# A helical minibinder against TsaE

The target was the tRNA threonylcarbamoyladenosine biosynthesis protein TsaE from Paracoccaceae, or possibly one domain of it: MSAAPFSRTVDLAGPEATDALAQLIEPLLRPGDVLLLDGPVGAGKSHFARALIRARHGAETEVPSPTFTLVQTYGADGDEIWHSDLYRLSQPDEIVELGLEDAFTTAIALVEWPDRLGSLTPEGALTLAFRSTRDGESRTVTLTGNAGWATRLKPLLETLP

The starting design was a minibinder of 81 residues: MSYEEYMALPKEERRREHAKRVIIANSLIIRGWIRMALELIEKIKRGEASEEDFEELEEALEEASYQMKKLIKKIRAYRRM

Predicted starting complex, target first:
């Protein structure tokens, strides 16, 4: 197994830093992009997803948790974000039945609890691994992806200190 | 402004501040693509550009153009607030 060609850890001092990161990543995303949001409960995954959806579709966008529905969608044809939370996924076949697999090629997909995808994990996804500090007041996120993502994220890296 | 101060803003004022922050973030990403394009153009001027450098230049310019079109829409929406 080869190591990912791109890995970068970002310190997130508070919720505003998570918002800012989402706002910087959002313009780099296109239909067919998949973001895998990994990390324990409370590490900032849902906050990041909500911030990214709002950066694209407006501050007033209601972003309810997709815990029960597994999937929520935002926007219209050619500009959709699919936000999924796979914690309660029982069988991988549900991913196909919900249309999420098709969304991996037609929309921007934000996937919480992505280890539940198993073999359906898109090969070219960007992984965001969230962690909390011991005091619970700050977060880190590690961005990991292939060479294509390394190139795509270069303008973001120009902005980070 | 602190996060607490931001969240305490009246609803309409918070919406406007959010939209401004998104515009700034998008502008910074566009600047990043432009900087990359300028560096590749300098390689071309020196006669040092590979075929891959030309492909990267094309991609950077296409990305900047795409993101500028989206940013113009966001600026128009902001002006209507």
């Amino acid at each position: 197994m080869s190591a990912a060609p791109f890995s970068r850890t970002v310190d997130l001092a508070g919720p505003e830093a998570t918002d800012a990161l989402a706002q910087l990543i959002e313009p780099l995303l296109r239909p067919g992009d998949v973001l895998l949001l990994d990390g324990p409960v409370g590490a900032g995954k849902s906050h990041f997803a909500r911030a990214l959806i709002r950066a694209r579709h407006g501050a007033e966008t209601e972003v309810p948790s997709p815990t029960f529905t597994l999937v929520q969608t935002y926007g219209a044809d050619g500009d959709e974000i699919w936000h999924s939370d796979l914690y309660r996924l029982s069988q991988p076949d549900e991913i196909v039945e919900l249309g999420l697999e098709d969304a991996f090629t037609t929309a921007i997909a934000l996937v919480e609890w992505p280890d539940r995808l198993g073999s359906l994990t898109p090969e070219g996804a960007l992984t965001l691994a969230f962690r909390s500090t011991r005091d619970g007041e700050s977060r880190t996120v590690t961005l990991t992806g292939n060479a294509g993502w390394a190139t795509r994220l270069k303008p973001l890296l120009e902005t980070l200190p | 402004m602190s996060y607490e101060e931001y969240m305490a803003l009246p609803k309409e004022e918070r919406r406007r501040e959010h939209a401004k922050r998104v515009i700034i973030a998008n502008s910074l990403i566009i600047r990043g693509w432009i900087r990359m394009a300028l560096e590749l153009i300098e390689k071309i001027k020196r006669g040092e550009a590979s075929e891959e450098d030309f492909e990267e230049l094309e991609e950077a310019l296409e990305e900047a153009s795409y993101q500028m079109k989206k940013l113009i829409k966001k600026i128009r929406a902001y002006r209507r607030m």

The site was largely helical, with a hydrophobic patch formed by target L24, P27, L28, P155 and L156. Around it lay charged target residues, including E26, R30, R56, E60, K154 and E158. The binder laid helix 2 across the patch, with helix 3 alongside, while Y3 of its first helix rested against target P15 and E16.

All structures were computed rather than measured, as was every verdict on whether a mutation strengthened binding, weakened it or left it alone. Each step began from the parent, the best design up to that point, which was replaced only when a variant outperformed it.

## The borders of the hydrophobic patch

Step 1 made the mutation R21V in binder helix 2, where the arginine had only grazed target Q23. The variant underperformed the parent in silico and could not be placed reliably on the target. So faint a contact explained little, although β-branched valine may have suited the helix less well than arginine.

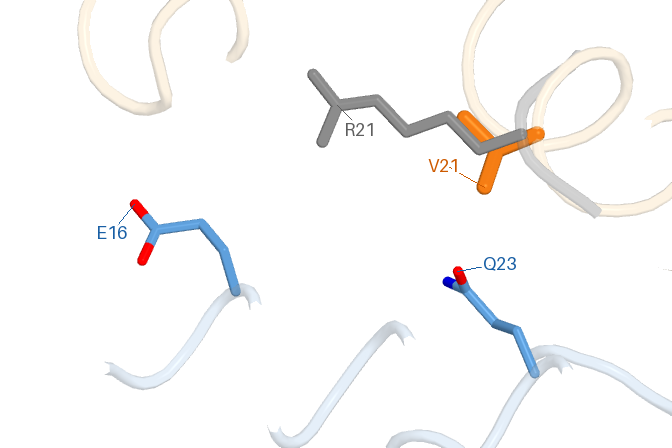
Binder mutation R21V is shown near target E16 and Q23, with the old side chain in gray, the new one in orange and target residues in blue. Dashes in these pictures mark polar contacts in a single prediction; the text goes by what most predictions agree on, which may be fewer bonds.

In step 2, E63I replaced a helix 3 glutamate that formed a salt bridge with target R30. This design underperformed by a wide margin, and no dependable binding arrangement emerged. Isoleucine could not pair with the arginine, so the lost charge interaction was a likely cause.

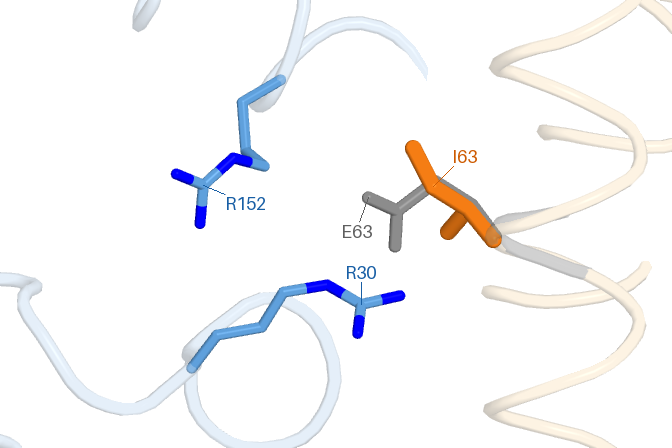
Binder mutation E63I is shown with target R30 and R152, with the variant superimposed on the parent's pose.

Step 3, M36Q, altered a helix 2 methionine that lay against target K154. The variant fell far below the parent in silico, and its position on the target became uncertain. Methionine can pack along the hydrocarbon stem of a lysine, a role that polar glutamine probably filled poorly despite its similar length.

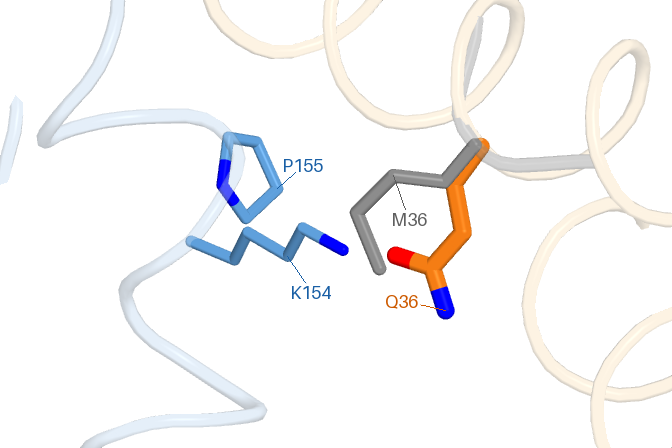
Binder mutation M36Q appears beside target K154 and P155.

Step 4 introduced K11P near the start of helix 2, where the lysine had no consistent partner on the target. The variant roughly matched the parent and was not kept. Proline made no lasting contact either. It was probably tolerated because residues in a helix's first turn need not donate a backbone hydrogen bond.

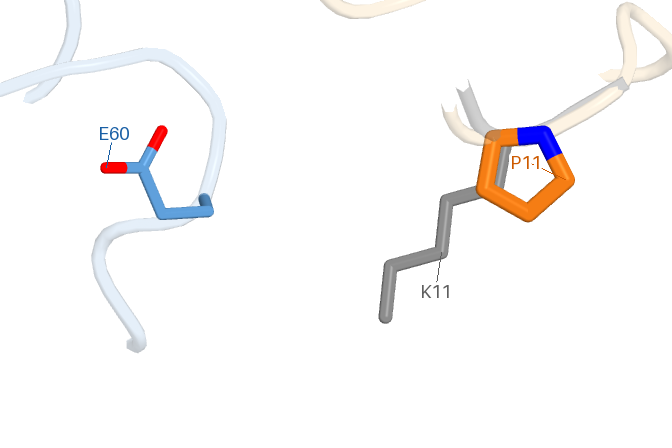
Binder mutation K11P is drawn with target E60.

In step 5, Q67F changed a helix 3 glutamine that rested on target P27 and hydrogen-bonded to its backbone. The computed result was a severe underperformance, with no well-defined complex. Phenylalanine could not donate that hydrogen bond, and its ring may also have been too bulky for the space.

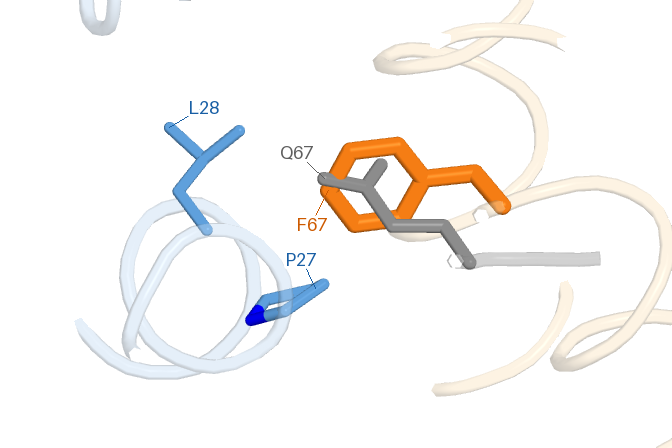
Binder mutation Q67F is shown beside target P27 and L28.

Step 6, R35K, exchanged one basic residue for another in helix 2, where the arginine had brushed target E158. The variant outperformed the parent in silico and took its place. Binder K35 formed a salt bridge with target E158. Since the charge was unchanged, the gain plausibly came from a better fit of lysine's length and shape to the carboxylate.

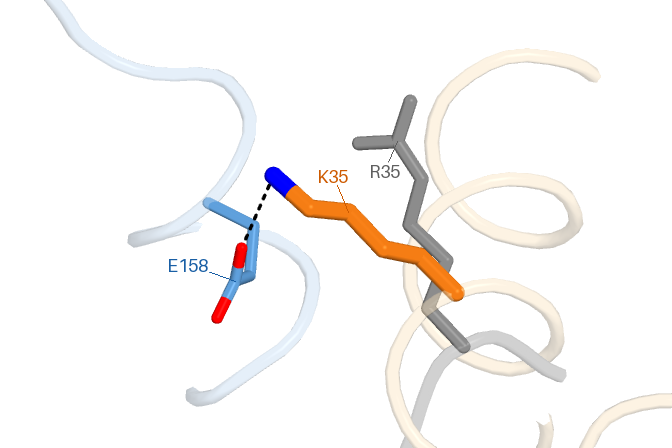
Binder mutation R35K appears with target E158.

## The patch and the rim around target E26

Step 7 combined R15A and N26R in helix 2. Binder R15 had leaned on target E60, and binder N26 on target P27. Together the mutations outperformed the parent, and both were carried forward. Binder A15 only skimmed target A59 and E60, whereas binder R26 kept the proline contact and added a salt bridge to target E26, which binder K74 ceased to engage. The new bridge may have helped, but the separate contributions of the mutations were not resolved.

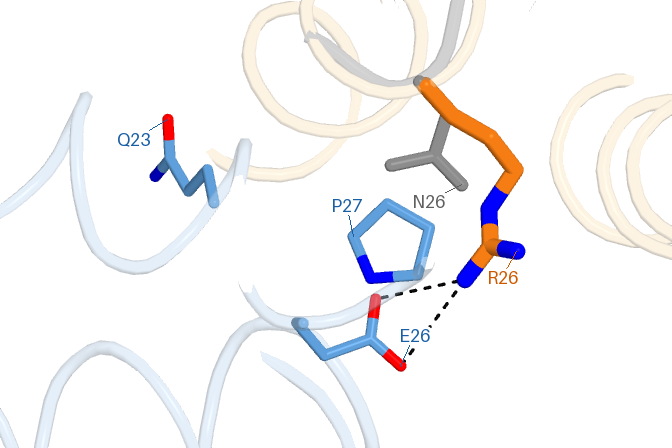
Binder mutation N26R is shown with target Q23, E26 and P27.

Step 8 made I29W in the middle of helix 2, where the isoleucine nestled among target L24, P27, L28, P155 and L156. In silico, the variant greatly underperformed. Tryptophan retained most of that packing, reached target L153 and hydrogen-bonded to the backbone of target L24. However, binder V22 lost contact with target Q23, binder L28 with target T159, and binder W33 with target L28. The larger ring apparently made its own contacts at the expense of its neighbors' fit.

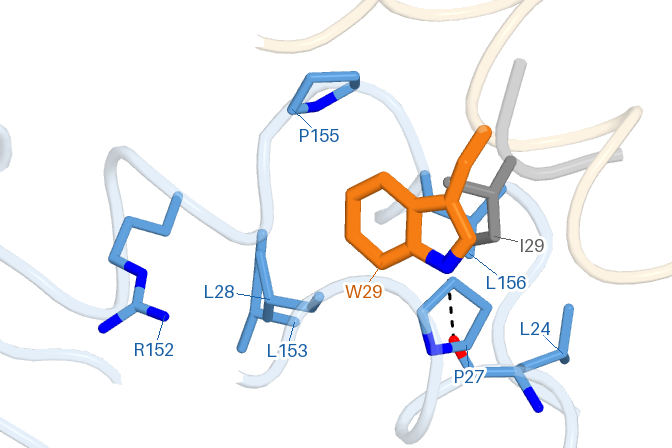
Binder mutation I29W is drawn among target L24, P27, L28, R152, L153, P155 and L156.

Step 9 paired R26M in helix 2 with K74E in helix 3. Binder R26 had bridged to target E26 and lain against target P27, while binder K74 had lightly touched target A55 and R56. The double mutant trailed the parent by a long way. Binder M26 scarcely reached the proline, and binder E74 found no regular partner. Elsewhere, binder H18 gained a hydrogen bond to the backbone of target R54, and binder K70 a salt bridge to target E26. These evidently did not compensate, and either mutation could have caused the decline.

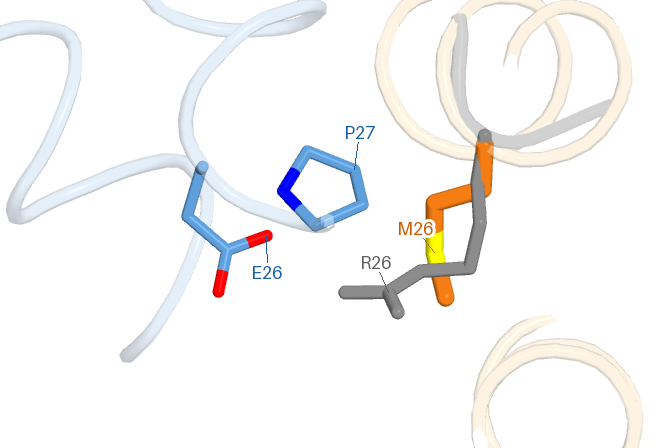
Binder mutation R26M appears beside target E26 and P27.

Step 10 made K74E alone, replacing the same lysine at the fringe of target A55 and R56. It too underperformed heavily, leaving no trustworthy model of the complex. This mutation was thus sufficient for a large predicted loss. The lysine's slight contacts did not account for that, but the added negative charge may have been repelled by target E26.

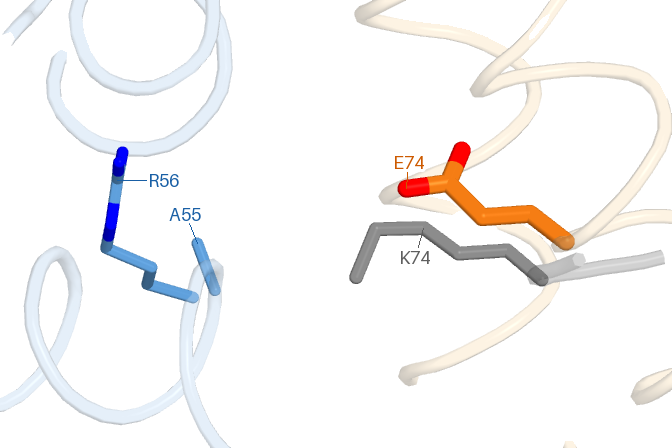
Binder mutation K74E is shown with target A55 and R56.

In step 11, R26T replaced the binder arginine that engaged target E26 and P27. The parent far outperformed this variant in silico. Threonine made no salt bridge and, like methionine before it, only glanced off the proline. The position seemed to call for both reach and positive charge.

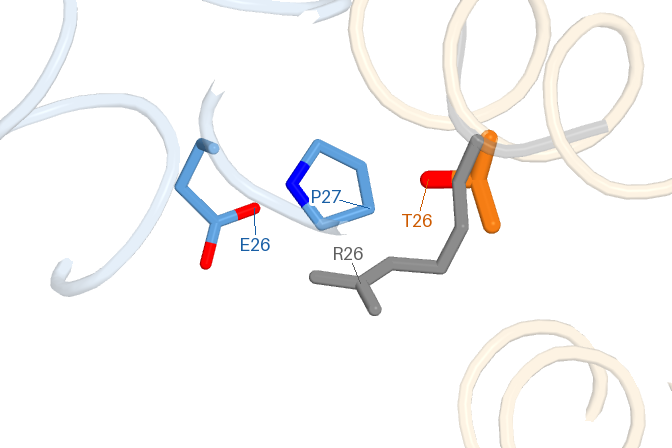
Binder mutation R26T is drawn with target E26 and P27.

## The outer edges of the site

Step 12, K35Q, changed a helix 2 lysine whose contact with target E158 was only marginal in the current parent. The variant underperformed, and the glutamine held no persistent contact. Even a loosely paired lysine may have drawn some attraction from the nearby acid that a neutral amide could not.

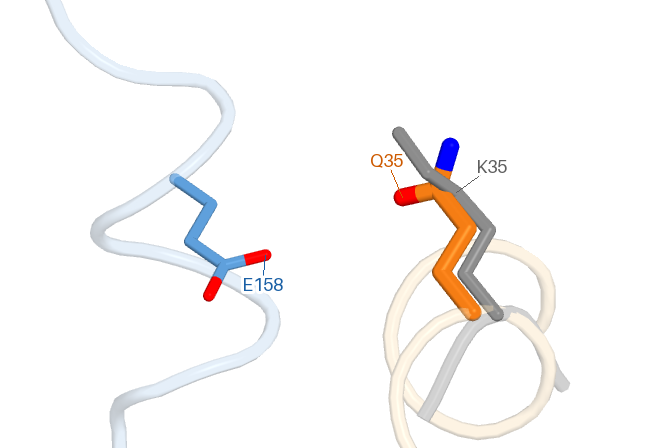
Binder mutation K35Q appears with target E158.

Step 13 applied K74Q to the helix 3 lysine that skirted target A55 and R56. The design performed about as well as the parent in silico and was not adopted. Glutamine made no stable contact with the target. Its tolerance suggested that K74E had suffered from gaining a negative charge more than from losing a positive one.

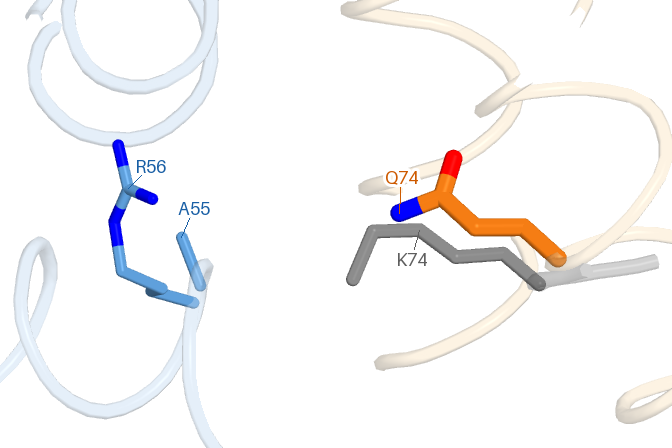
Binder mutation K74Q is shown beside target A55 and R56.

Step 14 brought together K11H and H18S in the early part of helix 2. In this parent, binder K11 lay against target E60, and binder H18 against target R54 and A59. The pair underperformed sharply, and the binder's placement became unclear. Serine may have been too small to replace the histidine's packing, but neither mutation was examined alone, so the loss could not be assigned.

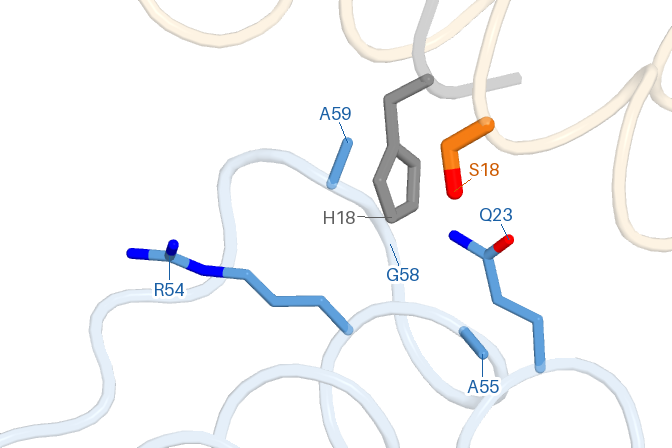
Binder mutation H18S is drawn with target Q23, R54, A55, G58 and A59.

## The surface around target R30 and P155

In step 15, E59L replaced a helix 3 glutamate in tenuous contact with target R30. The variant outperformed the parent in silico and succeeded it. The leucine itself merely brushed target T151, but binder E56, about a turn away, gained a salt bridge with target K154. The benefit may therefore have been indirect, perhaps through a small adjustment in how helix 3 sat.

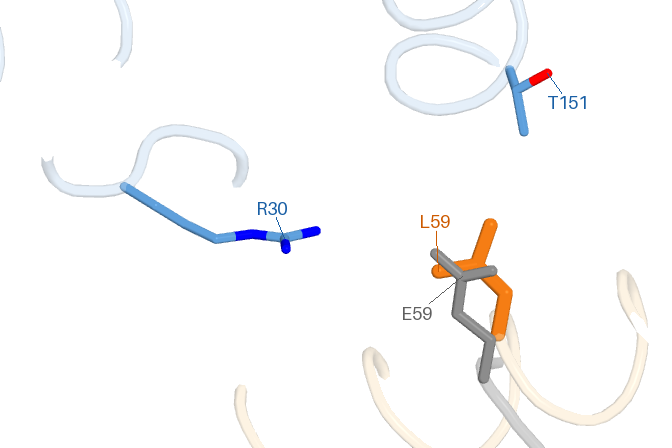
Binder mutation E59L appears with target R30 and T151.

Step 16 made G32I in helix 2, where the glycine just met target P155. A large computed underperformance followed, with no convincing bound arrangement. Glycine probably let the helix pass close to the proline, leaving too little room for a branched side chain.

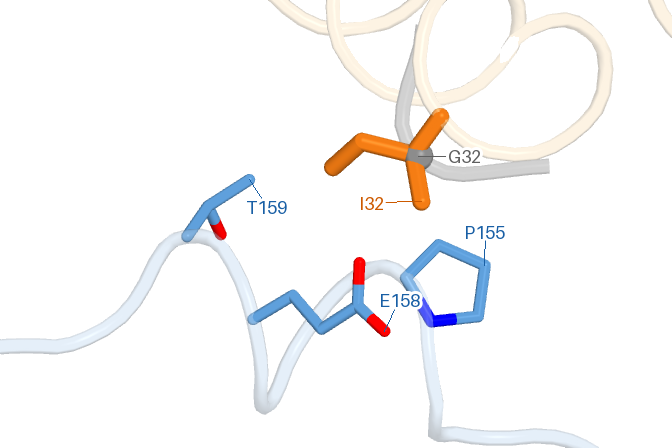
Binder mutation G32I is shown near target P155, E158 and T159.

Step 17, Q67N, shortened the helix 3 glutamine that sat against target P27 and hydrogen-bonded to its backbone. This variant outperformed the parent by a wide margin in silico and was carried forward. Asparagine preserved both interactions. Binder K74 gained a hydrogen bond to the backbone of target R56, although binder K70 also came near that arginine's like charge. The shorter amide may have let helix 3 settle closer, an interpretation consistent with the poor showing of bulky phenylalanine here.

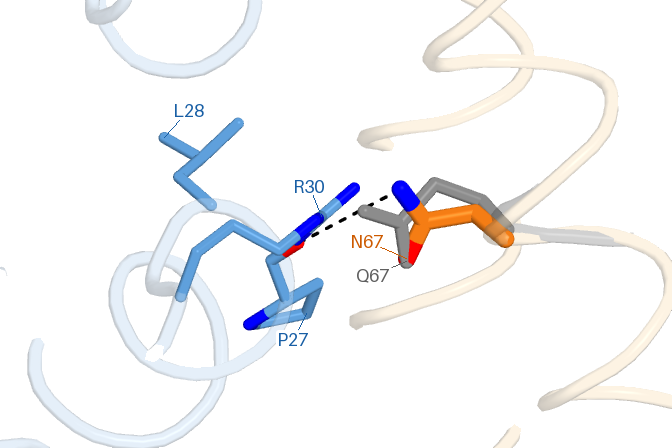
Binder mutation Q67N is drawn beside target P27, L28 and R30.

In step 18, Y66K replaced a helix 3 tyrosine that lay against target R30. The variant greatly underperformed the parent, and its orientation on the target was poorly defined. The likely cost was twofold, since the mutation removed an aromatic surface suited to arginine and put a positive charge in its place.

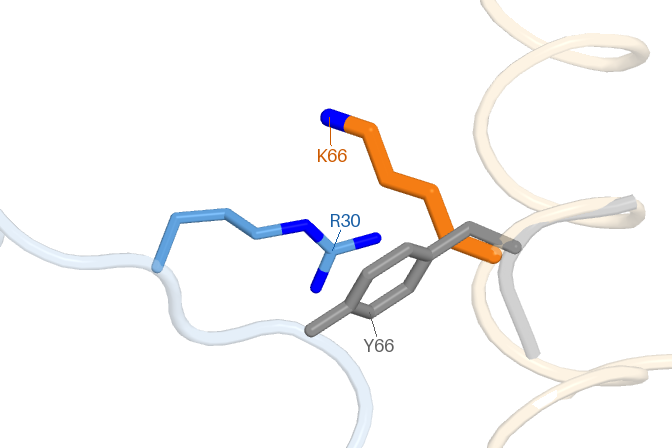
Binder mutation Y66K is shown with target R30, with the variant overlaid on the parent's pose.

## The assembled interface

The best design overall came from step 17 and carried R15A, N26R, R35K, E59L and Q67N. It far outperformed the starting design in silico, and its interface was predicted with confidence.

Its sequence was: MSYEEYMALPKEERAREHAKRVIIARSLIIRGWIKMALELIEKIKRGEASEEDFEELELALEEASYNMKKLIKKIRAYRRM

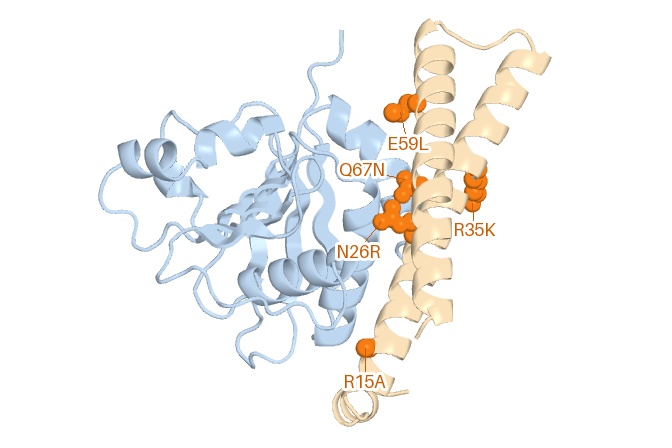
The whole final complex is shown with the target in pale blue, the binder in pale orange and the side chains that differ from the start as orange spheres.

The predictions favored a binder that covered the hydrophobic patch closely without overfilling it. Binder I29 lay at the center, supported by binder V22, A25, L28 and W33, with glycine at position 32 and methionine at position 36. On helix 3, the preferred residue at position 67 was asparagine, a short amide able to hydrogen-bond to the backbone of target P27.

Around the rim, the predictions favored complementary charges: binder R26 with target E26, binder K35 with target E158, and binder E63 with target R30, against which the aromatic binder Y66 also rested. Binder E56 paired with target K154, binder K11 paired with target E60, and binder H18 lay against target R54 and A59, although the individual worth of these contacts was not established.

The changes to avoid, by the same predictions, were added bulk at binder positions 29, 32 and 67, an acid at 74, a lysine at 66, a polar amide at 36, a valine at 21, and neutral replacements for the charges at 26, 35 and 63.